Tuning a nanobody against a plant peptidylprolyl isomerase

The target, a peptidylprolyl isomerase from land plants: MGVEKQVIRPGNGPQPRPGQKVTVHCTGYGKNGDLSQKFWSTKDPGQQPFEFTIGKGSVIKGWDEGVLGMQLGEVARLRCSPDYAYGPSGFPAWGIQPNSVLDFEIEVLSAK

The starting nanobody, numbered sequentially along its chain: EVQLVESGGGLVQAGGSLRLSCVASGILVKEHVMAWYRQPPGNERDWVATILGGNLYYADSVKGRFTVSRDNAKNTLYLQMNSLEPEDTATYYCWDVAARIWGQGTLVTVSS

In silico complex, binder last:
């Protein structure tokens, strides 16, 4: 499956609907093919929560589909196959190699 | 439908400068992770730069010479290229990371 979700902390709010602006904290793993290696986090110094419009293809499929299934306040780890992440292009800015499986630990902060 | 249209390429002498533009439609560049790639003649596409929110990332070969920026009001991504060298000769492409959409490209030729 393209994205698999493991709930870390259940939410208690509604799920986002396509077209809403969602704000998340996120920590990404999978640097150099190693799912224990962080490549980026919104919690790193100088970073801030990430805002995107959900369901519009503005983010990778793993986020678009995975976060649609998450409630407000939920924390989950999303495992994204390459096709649901950065695919054959990878993401050189973060050292993500072509065809990498990635994990994202995501907290849904708001949806409006 | 997402479309990316690059412009600003041309012939320039070594040491010169050019500014490339990428006008987007169907998406808001401020909401998407955008990148520049280039394809030298007879070679594969190489990553040049990425803009992710307020974060800018550059390939080592262009650091200090190239600057990526955007104008949200014009929905346009820019690549300012300074101190150009013949090895910068390539077709430059704008890339929407999530949508996996390339523009048509704009040719930059740097003469010695």

All structures and binding outcomes here are computed predictions, not laboratory measurements.

What does N55→D do to the starting design, our first parent? Binder N55, in CDR2, forms a hydrogen bond with target Q47.

Prediction: The mutation is expected to reduce affinity greatly, and the nanobody can no longer be placed reliably on the target. Aspartate keeps the shape of asparagine, so the likely cause is its negative charge or the loss of the amide's hydrogen bond donor.

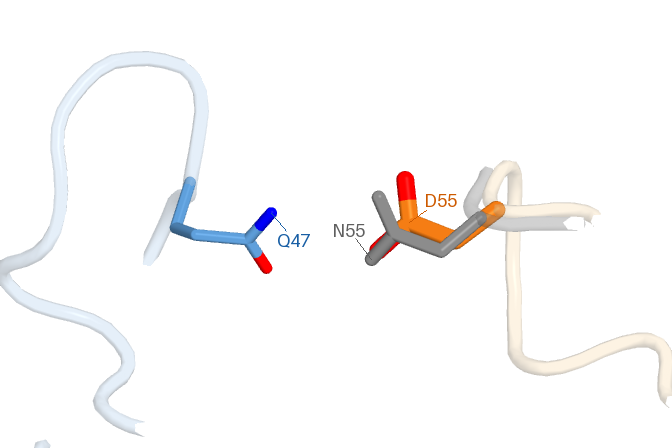
N55→D beside target Q47, with the old side chain in gray, the new one in orange and the target in blue. The close-ups each come from a single predicted structure, whose polar contacts are dashed; some don't hold up in repeat predictions, and the text doesn't count them.

How does Y57→T fare? Binder Y57, also in CDR2, lies against target A93 and W94 and hydrogen bonds to W94.

Prediction: The calculation strongly disfavors it and finds no dependable binding mode. Threonine retains a hydroxyl, but is probably too short to cover this target loop as the aromatic ring does.

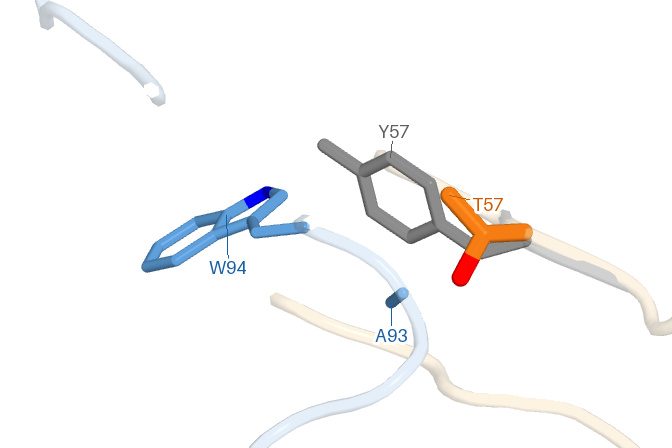
Y57→T, with the mutant laid onto the parent's pose, beside target A93 and W94.

What follows from V33→T in CDR1? Binder V33 rests against the ring of target F91.

Prediction: The modelled interface improves greatly, and this mutant becomes the parent. T33 still meets F91, so the contacts alone do not explain the gain. Threonine has nearly the shape of valine, and its hydroxyl may better suit a partly exposed site.

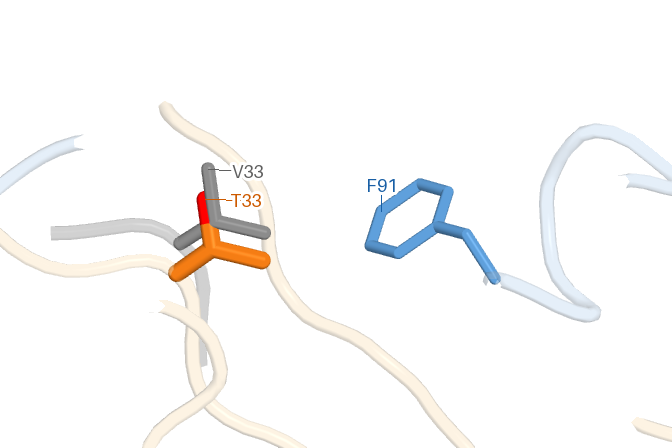
V33→T beside target F91.

Does L52→F/Y57→V help or hurt? In the parent's CDR2, L52 nestles against target F50, F91 and W94, while Y57 contacts target A93 and W94.

Prediction: The pair is expected to hurt and is dropped. F52 touches target W40, F50 and W94 but not F91, and V57 keeps only A93, losing both the packing and the hydrogen bond with W94. Binder R100 gains some packing against target D83. The losses around F91 and W94 plausibly outweigh the gains, though neither mutation can be blamed alone.

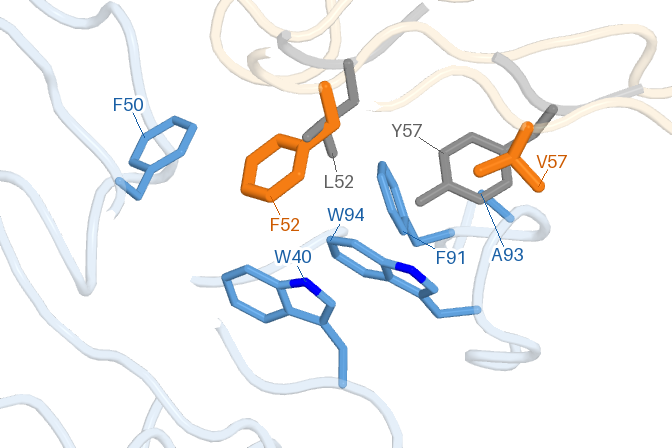
L52→F/Y57→V among target W40, F50, F91, A93 and W94.

What about T33→K, which puts a long, charged side chain where binder T33 meets target F91?

Prediction: A large drop in affinity is expected, and the position of the nanobody becomes uncertain. A site that accepts compact valine and threonine may have neither room for lysine nor a partner for its charge.

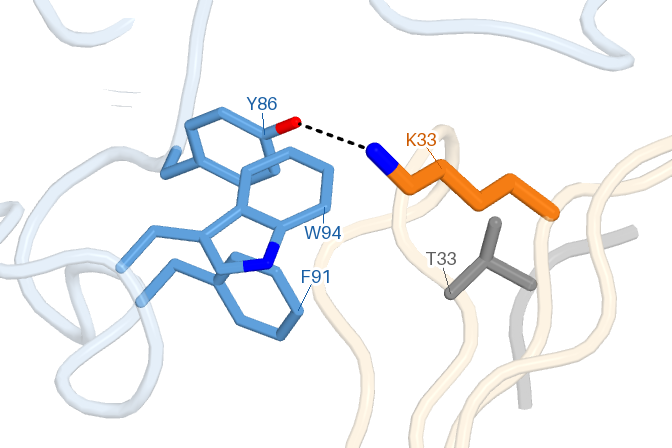
T33→K with target Y86, F91 and W94.

How does the interface respond to E31→Y/Y57→H? Binder E31, in CDR1, only grazes target K21, T53 and S58, whereas Y57 covers target A93 and W94 and hydrogen bonds to the latter.

Prediction: The modelled interface deteriorates sharply, leaving no trustworthy complex. The smaller, more polar histidine may be a poor substitute for Y57, but the change in size and charge at position 31 could also contribute.

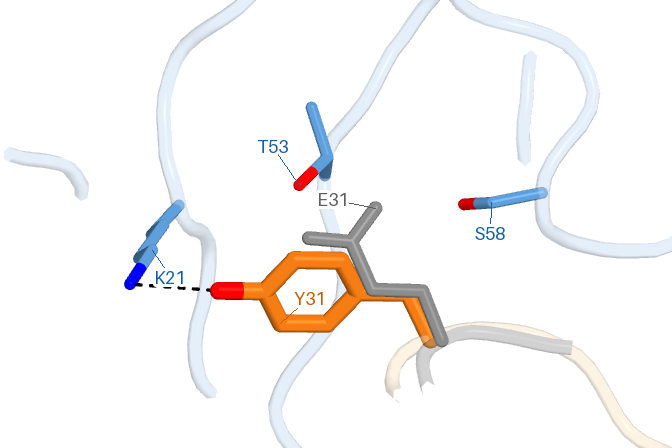
The E31→Y mutation of this pair, with target K21, T53 and S58.

What is the effect of L52→V/R100→S? Binder L52 sits among target F50, F91 and W94, and R100, in CDR3, hydrogen bonds to the backbone of target P82, D83 and A85.

Prediction: This mutant is heavily disfavored, with no well-defined docking. Both side chains are shortened, so either or both may fail to reach their partners.

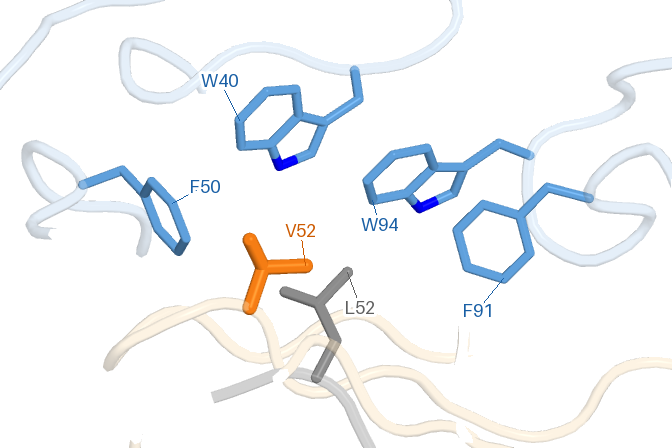
The L52→V mutation of this pair, with target W40, F50, F91 and W94.

Where does A99→G/R100→A lead? In the binder's CDR3, A99 brushes target G57, while R100 bonds to the main chain of target P82, D83 and A85.

Prediction: It is expected to hurt badly, and no convincing bound arrangement emerges. An alanine side chain cannot make arginine's hydrogen bonds, and glycine may loosen the loop. This mutant does not separate the two effects.

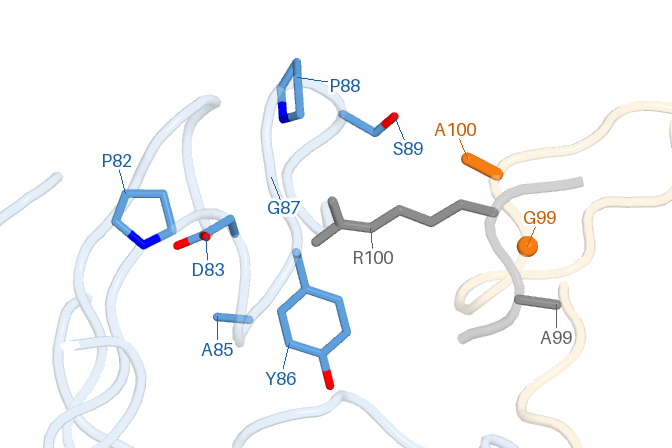
A99→G/R100→A with target P82, D83 and A85 through S89.

How is T33→P received? Binder T33 lies against target F91, and proline is similar in size.

Prediction: The calculation disfavors it by a wide margin. P33 leaves F91 and makes only glancing contact with target S58, and binder L52 loses F91 as well. Proline restricts the backbone and lacks an amide hydrogen, so it probably distorts the surface that receives F91.

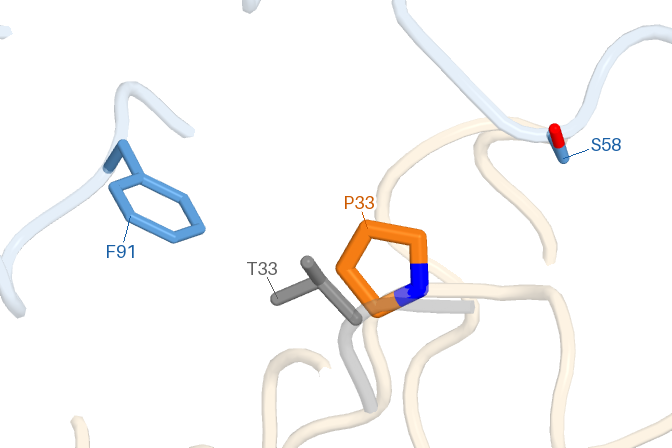
T33→P with target S58 and F91.

What happens with A99→K? Binder A99 only just reaches target G57, in a loop.

Prediction: The mutation is expected to enhance affinity and joins V33→T in the parent. K99 now packs against G57. Glycine leaves the target backbone exposed, and the long hydrocarbon stem of lysine can probably lie along it while the charged tip stays in water.

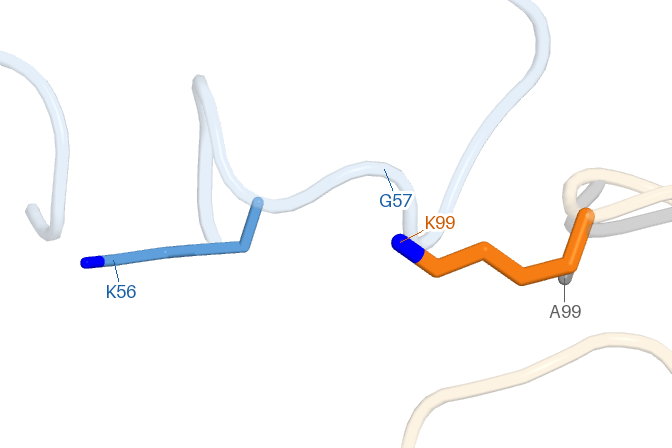
A99→K beside target K56 and G57.

With K99 in place, what does R100→S do by itself? Binder R100 still hydrogen bonds to the backbone of target P82, D83 and A85.

Prediction: It is expected to reduce affinity severely, and the complex loses its clear geometry. Here the loss can be assigned to position 100. Serine presumably cannot span the distance to the backbone carbonyls of this helical stretch.

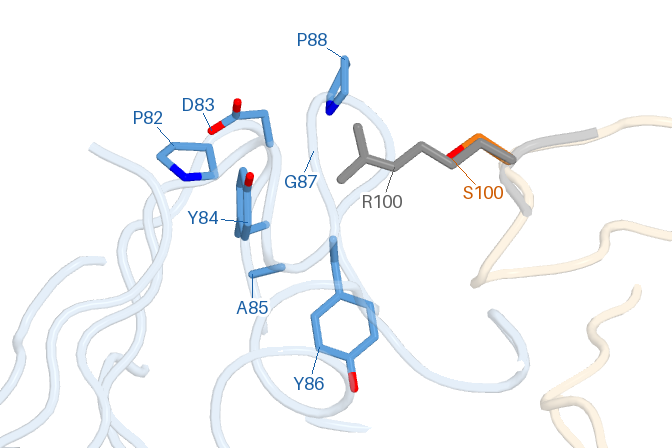
R100→S with target P82 through P88.

And R100→T, which offers a branched side chain in place of the binder arginine that bonds to target P82, D83 and A85?

Prediction: The modelled interface deteriorates greatly, again without a reliable placement. The extra methyl group is no remedy, which suggests that the site depends on arginine's length, positive charge or fan of hydrogen bond donors.

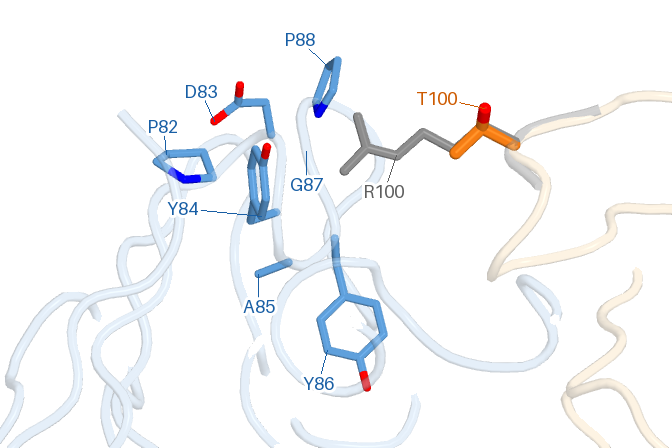
R100→T with target P82 through P88.

What comes of V97→P? Binder V97, in CDR3, fits against the rings of target Y86 and F91.

Prediction: The mutant is strongly disfavored, and how it would sit on the target is unresolved. Proline is also nonpolar, but it may bend the base of CDR3 and cannot present valine's branched surface to the rings.

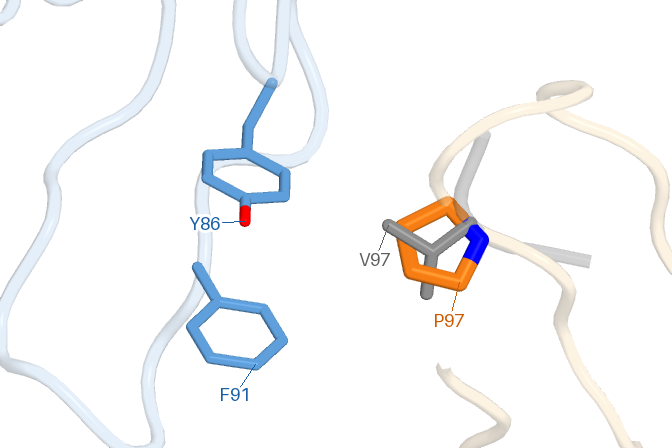
V97→P with target Y86 and F91.

Is T50→K a gain or a loss? Binder T50, at the start of CDR2, touches target F91 and A93.

Prediction: A large loss of affinity is expected. K50 keeps F91, gives up A93 and hydrogen bonds to target Y86. Binder W47 gains contact with F91, and binder Y57 a hydrogen bond to target W40. However, binder T33 and L52 both lose F91, and Y57 loses A93. Lysine seems to disturb the close nonpolar fit, at a cost the new hydrogen bonds do not repay.

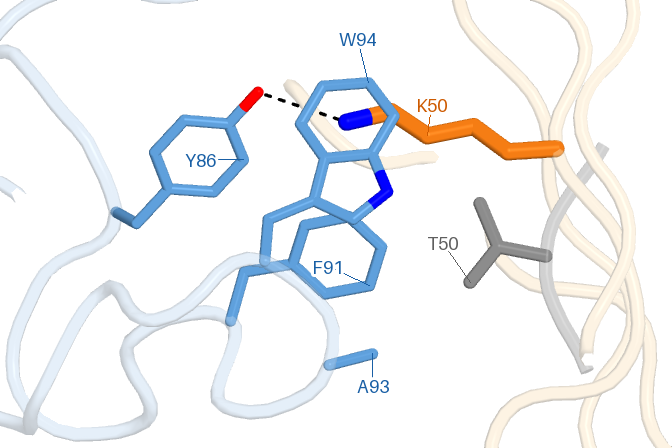
T50→K with target Y86, F91, A93 and W94.

Does E31→T make a difference? Binder E31 has only light contact with target K21, T53 and S58.

Prediction: It is expected to hurt, so the parent keeps E31. T31 merely skims S58. Such faint contacts explain little, although a negative charge near target K21 may be useful.

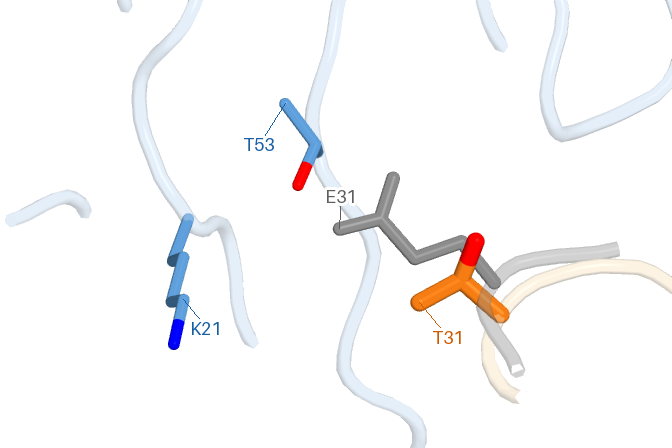
E31→T with target K21 and T53.

What does G53→K/G54→R bring? Neither of these glycines in the binder's CDR2 has a lasting contact with the target.

Prediction: The pair is favored by the calculation, and both mutations pass into the parent. K53 lies against target F50 and hydrogen bonds to the backbone of target E51, while R54 hydrogen bonds to target Q48. The long side chains appear to extend the interface onto this strand and the adjoining loop, though the share of each is unknown.

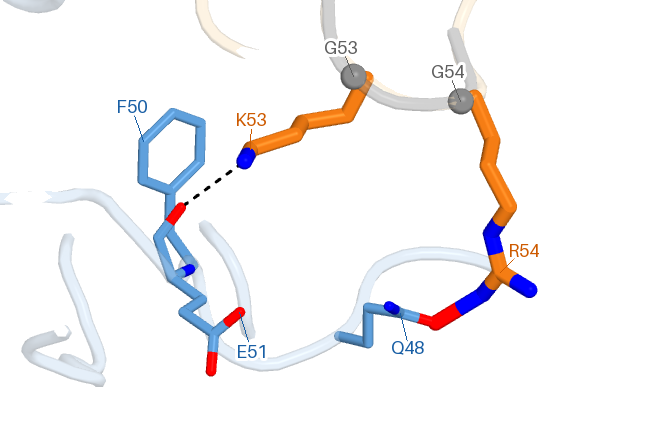
G53→K/G54→R with target Q48, F50 and E51.

How does E31→D compare with this parent, in which binder E31 lightly touches target T53 and S58?

Prediction: Expected affinity is essentially unchanged, and the parent is retained. D31 just grazes S58. Since aspartate is tolerated and threonine is disfavored, charge may matter more here than length.

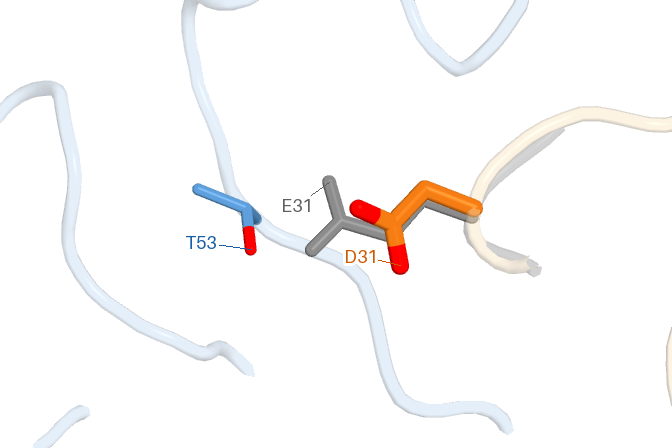
E31→D beside target T53.

The best design overall carries V33→T/G53→K/G54→R/A99→K, has a confidently modelled interface and is strongly favored over the start. Its sequence is: EVQLVESGGGLVQAGGSLRLSCVASGILVKEHTMAWYRQPPGNERDWVATILKRNLYYADSVKGRFTVSRDNAKNTLYLQMNSLEPEDTATYYCWDVAKRIWGQGTLVTVSS

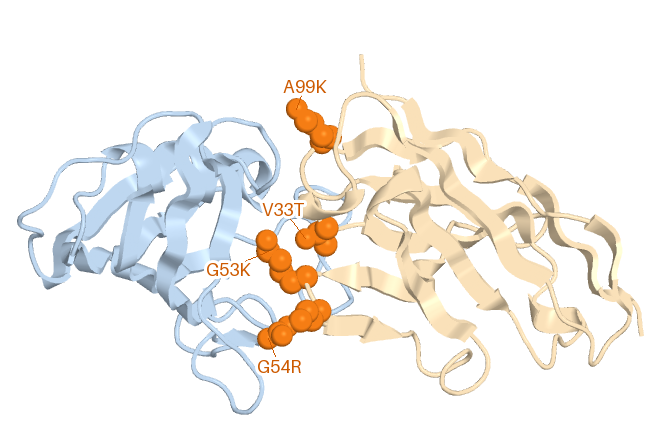
The final complex, with the target in pale blue, the binder in pale orange and the side chains of V33→T/G53→K/G54→R/A99→K as orange spheres.

The predictions favor a binder that fits closely around the target loop from F91 to W94. Binder T33, T50, L52 and V97 surround F91, framework W47 covers P92 and A93, and Y57 meets A93 and W94. Compact, uncharged side chains suit positions 33, 50 and 97, with threonine the best of those tried at 33. Tyrosine is preferred at 57, and leucine is the safer choice at 52, although its replacements appear only in double mutants.

They also favor specific polar contacts around this core: arginine at binder position 100 for the backbone of target P82, D83 and A85, with a salt bridge to D83 in the final model, and asparagine at 55 for target Q47. At the rim, long basic side chains are favored where small residues made little contact, namely K99 against target G57 and the K53/R54 pair against target Q48, F50 and E51. An acidic residue appears to suit binder position 31.

The calculations argue against lysine at binder positions 33 or 50, proline at 33 or 97, aspartate at 55, and short replacements for Y57 or R100. Added contacts are predicted to pay when they extend the edge of the interface and leave the fit around target F91 intact.